The target is a DinB-like domain-containing protein from Chloroflexota.

Target sequence: MNTFLQQHGEVYHETQVMREQLMDILSDSDLAFTPGGSNPTLGEICKEMGEVEYAYIGSLKLLKMDWSYRNPEAGLAGSVAQLKAWYSKLDEQLKVTMEGLTDEDLTKMIDRGWSLPVATQLHIYREALLIYAGKIAVYVKTMGKTMPPQMQSWIG

Starting minibinder sequence: SRERRLRLFRRIKRLARRFEDDIFFSQFGDNYFSFVTSDGHNSLIVILYDDDKFLALVAIRGNRGFFKADSEDELMSSLRKTIEEFLSS

Modelled complex:
């Protein structure tokens, strides 16, 4: 187990669980919700979250960030079942990738338009999860739904 | 405009610094502003959903508030009041 996982694995997992719990309380019809204006639907946000995770996983392997990936699966942003299945694959892939990193790997530099260590890239993905959780918490509150437990504990 | 949204973001960021005892993560988005501490326990989220209409969520030290605002002035007044109340509890 590398030093990143030894020091930060628990808080990383606690951050990741918010999306899992969110999927457990949503219906397909909830994914169509938007507060209005030019805001995305909840389903579009959920699809973007998976595409972001895919990009981060690739960056850990290739040491370069590539934002071009888009999941072509039809109906994905409207289906809780499809999102859960996809997230399960992504989360397993991320887990295997993170567990395979040596302490030397954590110091290697990733190019994302500016350069930073792999360890820093892992912290930045957790930041992205927190930022998404905040936006989604506003959607959940606006919809009048009960906040999932970890989101209630952390974001509100 | 983007310039107007940036000015509003900076005003809100000054309010968020009142609970900045830890590292917080901030994002200036097209339709939202977010400020979340690294431990996830304090947050201030604003979504812009129409011309001059806002949804706001504030979570500080176990206190939680959620409100709508129909102007920047109402948003800022409500945010200040909510943050003051939560910091004093």

All structures and outcomes here were computed by structure prediction, not measured.

## Trial 1: Position 42

Swapping N to S at binder position 42 greatly weakened predicted binding. This loop residue had only grazed target W154, and serine made no steady contact. The binder shifted, gaining packing around target G134, K135 and V138 but losing backbone hydrogen bonds to R126 and I155. That rearrangement may have mattered more than the side chain itself.

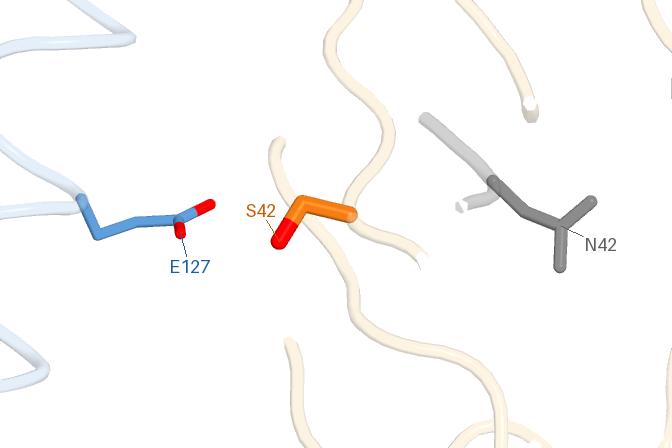
Binder N42S near target E127, with the old binder overlaid on the new pose (old side chain gray, new orange, target blue). Here and below, any dashes link polar atoms that lie close in one sampled model; the description keeps to bonds found in a majority of the models.

## Trial 2: Positions 41, 55 and 57

With H to D at position 41, L to I at 55 and L to R at 57, the predicted verdict was strongly unfavorable, and the binder could not be placed reliably. H41 had hydrogen-bonded to the backbone of target S153, while both leucines had rested against V138. Arginine may have been repelled by nearby target K141, though no swap could be blamed individually.

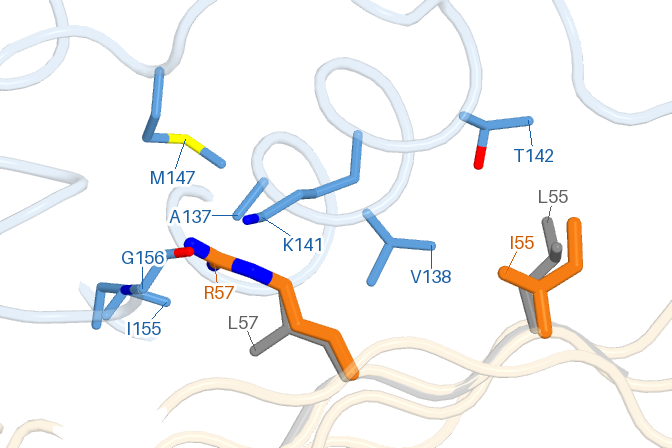
Binder L57R and L55I overlaid on the earlier pose, near target V138, K141 and T142.

## Trial 3: Position 50

D to V at position 50 brought a predicted improvement. The aspartate, on the binder's third strand, had made no lasting contact, whereas valine nestled against target P35 and G36. A small nonpolar group probably suited that uncharged stretch of loop. The binder also shifted, adding packing against target L130 and I131 while giving up hydrogen bonds to I155. This became the baseline.

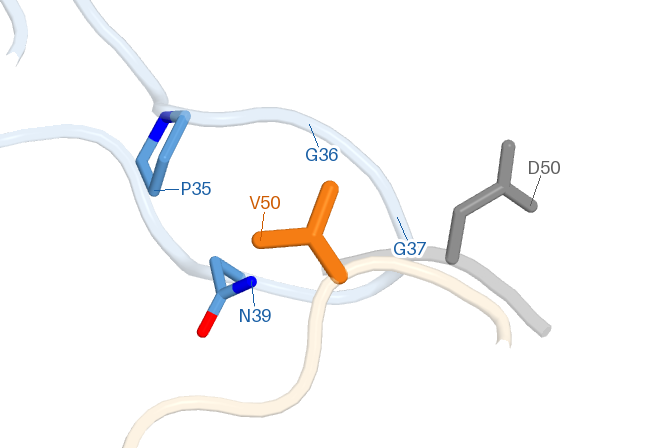
Binder D50V beside target P35, G36, G37 and N39.

## Trial 4: Positions 57, 64 and 66

After L to Y at position 57, R to Q at 64 and F to I at 66, the modelled interaction suffered badly. Tyrosine left target K141 for G134, A137 and I155. Glutamine kept a hydrogen bond to the backbone of target Q152 but dropped the one to S153, and isoleucine lost the phenylalanine's contact with V138. The binder moved too, so new contacts evidently did not guarantee a better fit.

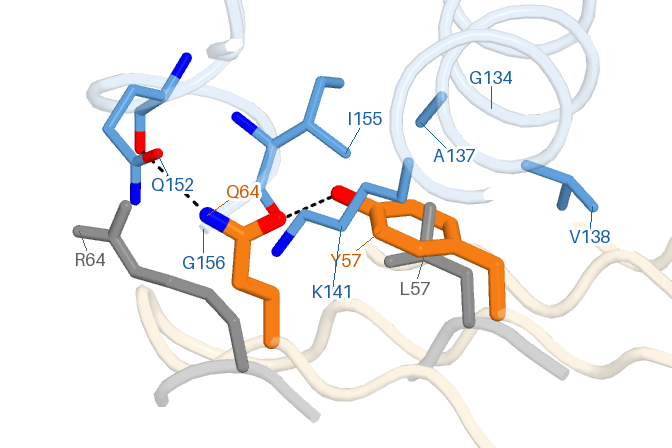
Binder R64Q and L57Y near target A137, K141, Q152 and I155.

## Trial 5: Positions 32, 50 and 55

The variant with Y to K at position 32, V to L at 50 and L to E at 55 lost much of the baseline's predicted strength, and its placement was uncertain. The old residues had touched target K135, the P35 loop and V138, respectively. Lysine facing lysine, or glutamate against a greasy valine, could each have been costly.

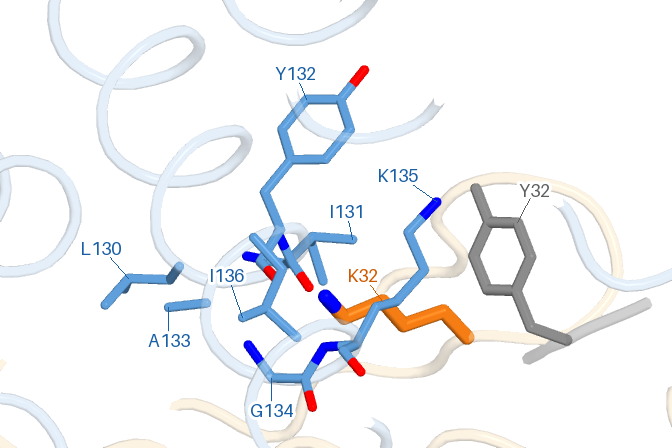
Binder Y32K overlaid on the earlier pose, near target I131 and K135.

## Trial 6: Positions 34, 60 and 64

For S to A at position 34, I to L at 60 and R to K at 64, the computed verdict was favorable. Alanine sat against target I131 as serine had, perhaps a better match for that nonpolar side chain. Lysine preserved arginine's hydrogen bonds to the target's Q152 and S153 backbone, and position 60 still had no steady partner. The unchanged contacts left the gain unexplained, and all three swaps entered the baseline.

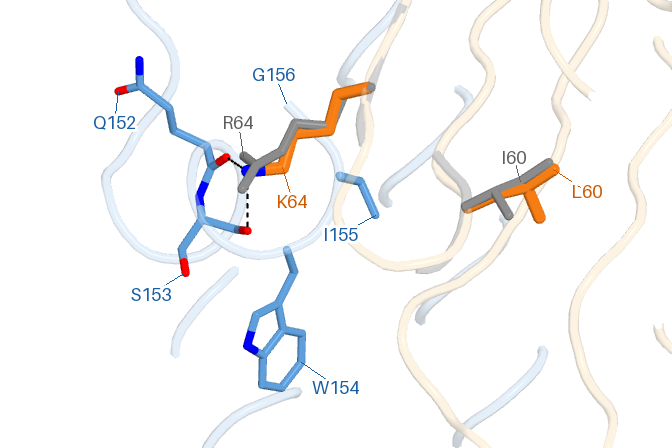
Binder R64K and I60L, with target Q152 through G156.

## Trial 7: Positions 31, 48 and 66

Combining N to V at position 31, L to D at 48 and F to Y at 66 was a large predicted setback, with no dependable binding arrangement. N31 had touched target S38, and L48 and F66 had both covered V138. Replacing the leucine with a charge beside target V138 and Y139 was a plausible, unproven cause.

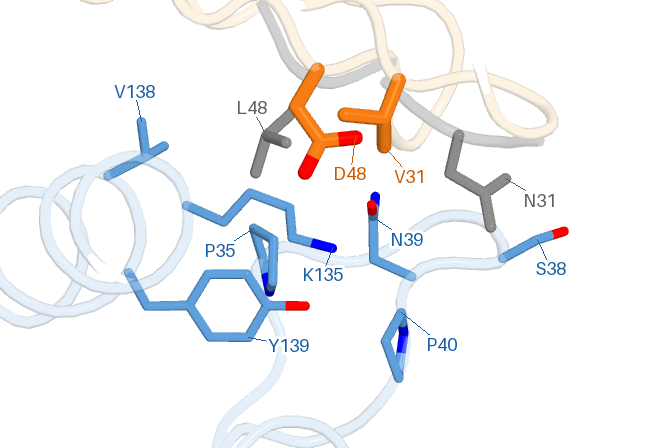
Binder L48D and N31V overlaid on the earlier pose, near target S38, V138 and Y139.

## Trial 8: Positions 42, 44 and 57

Predicted binding suffered heavily with N to Q at position 42, L to K at 44 and L to I at 57, and the complex became uncertain. The original residues had leaned on target W154, I155 and K141, respectively. Lysine may have been a poor partner for nonpolar I155, but it was not tested alone.

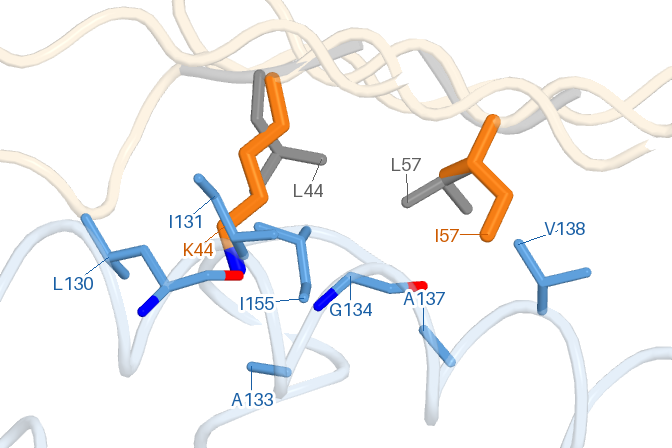
Binder L57I and L44K overlaid on the earlier pose, near target L130, V138 and I155.

## Trial 9: Positions 37, 38 and 55

T to A at position 37, S to D at 38 and L to I at 55 sharply reduced predicted strength and left the binder's position unresolved. Binder T37 and S38 had skimmed target E127, so aspartate may have brought like charges together. Isoleucine, which branches closer to the backbone than leucine, may also have fitted target V138 less well.

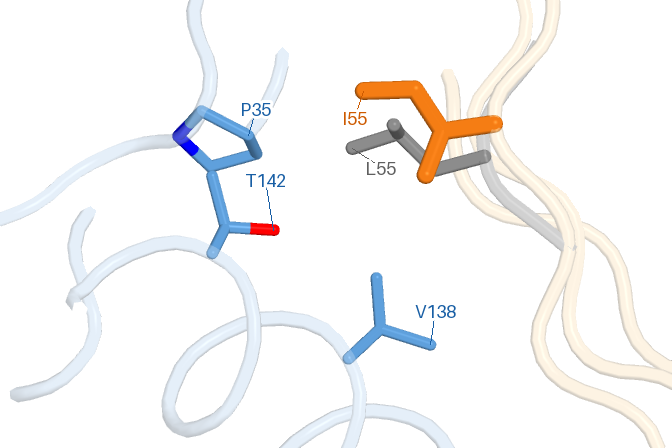
Binder L55I overlaid on the earlier pose, near target P35, V138 and T142.

## Trial 10: Position 40

For G to F at position 40, the predicted verdict was neutral. The loop glycine's backbone hydrogen bond to target R126 gave way to a ring lying against H8, V11 and R126. The gain and loss may have cancelled, and the baseline kept glycine.

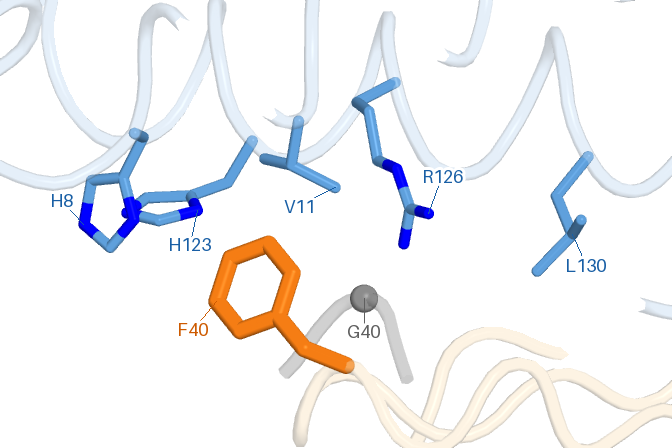
Binder G40F beside target H8, V11 and R126.

## Trial 11: Position 13

K to L at position 13 was a neutral change in the prediction and was not kept. Neither residue, on the binder's first helix, engaged the target, which probably explained the indifference.

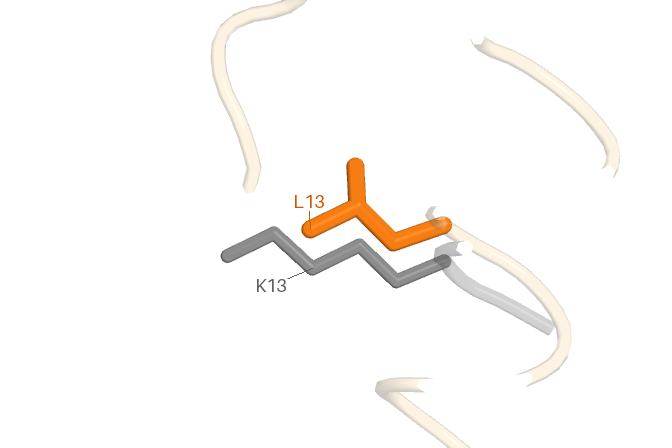
Binder K13L, with no target residue close enough to draw.

## Trial 12: Position 42

N to S at position 42, now made on the updated baseline, left the modelled interaction essentially unaffected. Asparagine had rested on target W154, while the shorter serine only brushed R126, L130 and W154. The same swap had been very costly in trial 1, so its effect apparently depended on the surrounding design. Asparagine stayed.

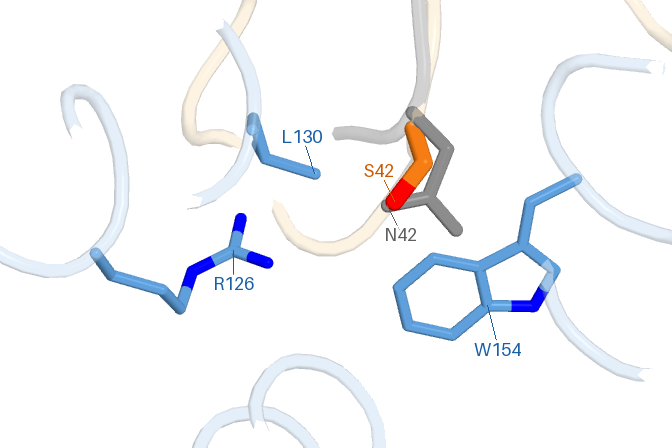
Binder N42S near target R126, L130 and W154.

## Trial 13: Position 57

Swapping L to D at position 57 cost much of the predicted strength, and no trustworthy complex emerged. Leucine, on the fourth strand, had lain against target K141. An opposite charge might seem attractive there, but lysine also has a long hydrocarbon stem, and leucine's nonpolar shape probably suited it better.

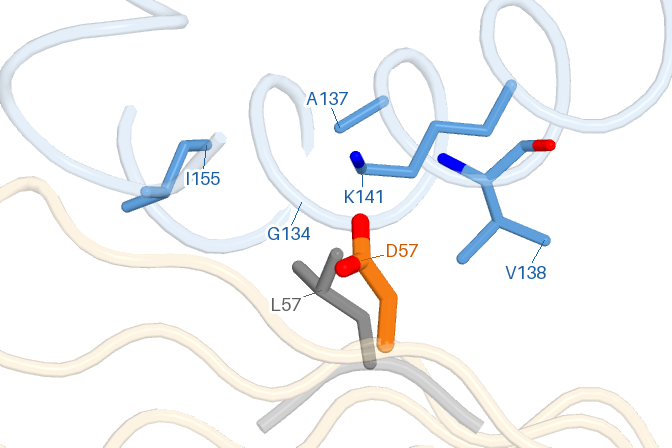
Binder L57D overlaid on the earlier pose, near target A137, V138 and K141.

## Trial 14: Position 44

The computed verdict on L to R at position 44 was strongly unfavorable. Arginine still touched target I155, as leucine had, and new contacts appeared elsewhere with S38, N39 and I131. The contacts alone did not explain the drop. A charge beside nonpolar I155 may have been the problem, consistent with the lysine variant in trial 8.

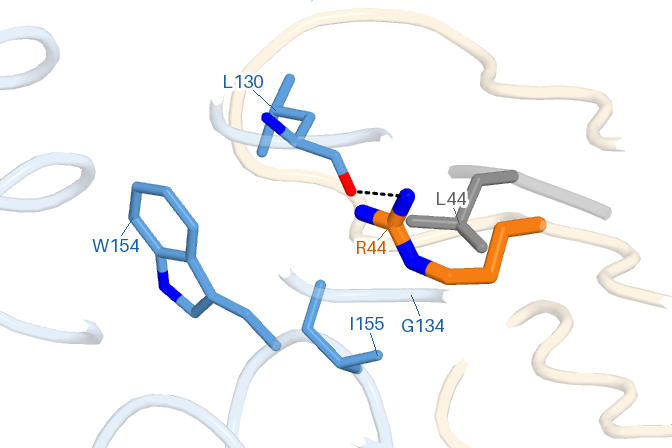
Binder L44R near target L130, W154 and I155.

## Trial 15: Positions 31, 50 and 55

N to H at position 31, V to A at 50 and L to V at 55 added up to a major predicted setback. Histidine moved from target S38 to N39 and P40. Alanine lost the valine's contact with target P35 and barely reached the loop, while V55 still met V138. Thinner nonpolar packing may have contributed.

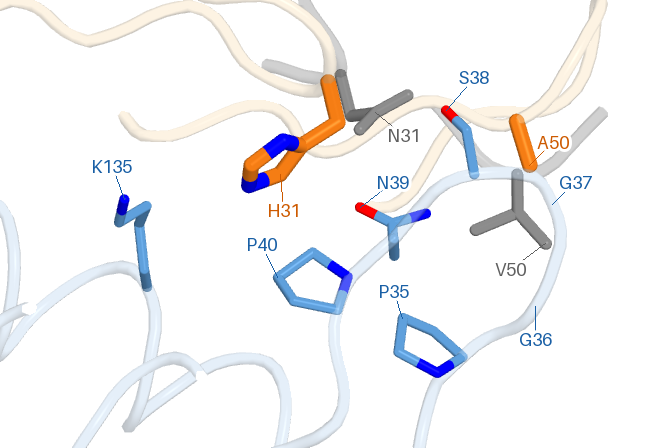
Binder N31H and V50A beside the target loop from P35 to P40.

## Trial 16: Position 32

With Y to D at position 32, predicted binding was about the same. Tyrosine, on the second strand, had lain along target K135, and aspartate kept that contact while adding a salt bridge. The charge pair perhaps just made up for the lost ring. The swap was not carried forward.

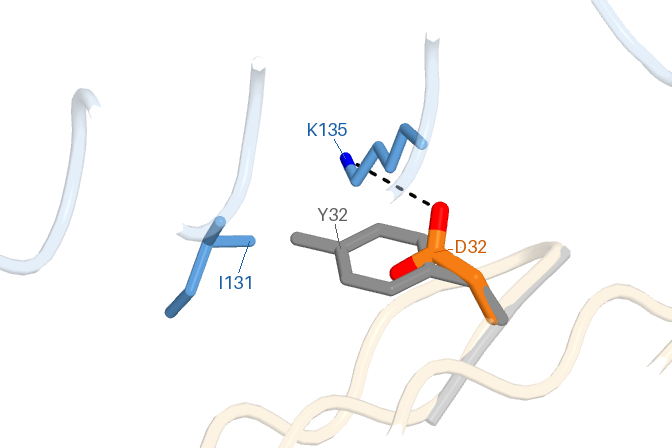
Binder Y32D beside target I131 and K135.

## Trial 17: Position 31

The variant with N to P at position 31 lost predicted strength against the baseline. Proline touched target K135 instead of S38, and binder L57 picked up contact with V138. Leaving the target's loop, or stiffening the binder's own, may have outweighed that addition.

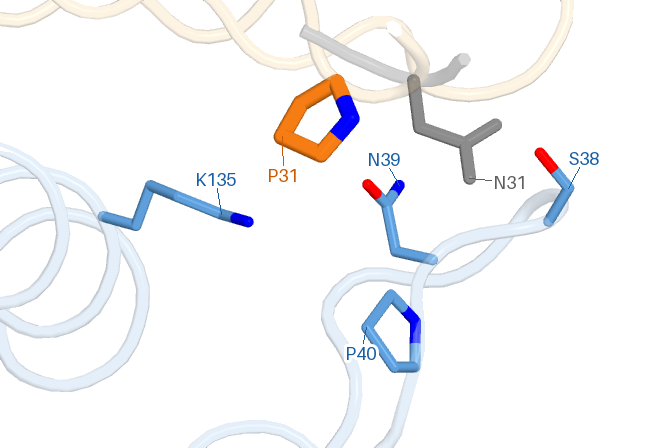
Binder N31P near target S38, N39, P40 and K135.

## The resulting design

The best design came from trial 6 and carried D to V at position 50, S to A at 34, I to L at 60 and R to K at 64. It had a confidently modelled interface and was predicted to bind far better than the start.

Final sequence: SRERRLRLFRRIKRLARRFEDDIFFSQFGDNYFAFVTSDGHNSLIVILYVDDKFLALVALRGNKGFFKADSEDELMSSLRKTIEEFLSS

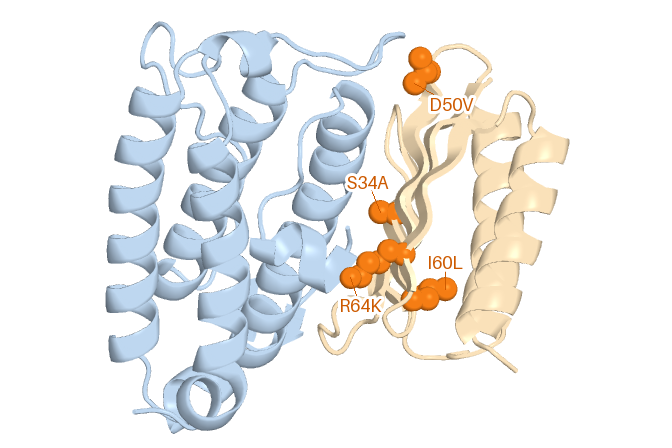
The final complex, with the target pale blue, the binder pale orange and changed side chains as orange spheres.

The predictions favored a largely nonpolar strand surface against the target's helical residues. Binder A34 and V36 met target I131, V46 met G134 and K135, and L48, L55 and F66 gathered around V138. The clearest single-swap evidence supported valine at binder position 50 against target P35 and G36, leucine at 44 against I155, and leucine at 57 against K141.

Around the edges, the favored design hydrogen-bonded through its G40 and Y49 backbone to target R126 and N39, and through K64 to the backbone of Q152 and S153. Binder position 32 accepted an aromatic or acidic partner for target K135, and position 40 tolerated a large ring.

The predictions argued against arginine at binder position 44, aspartate at 57 and proline at 31. More tentatively, since these swaps came in groups, they discouraged replacing L48, L55 or F66, or putting like charges opposite target E127, K135 and K141.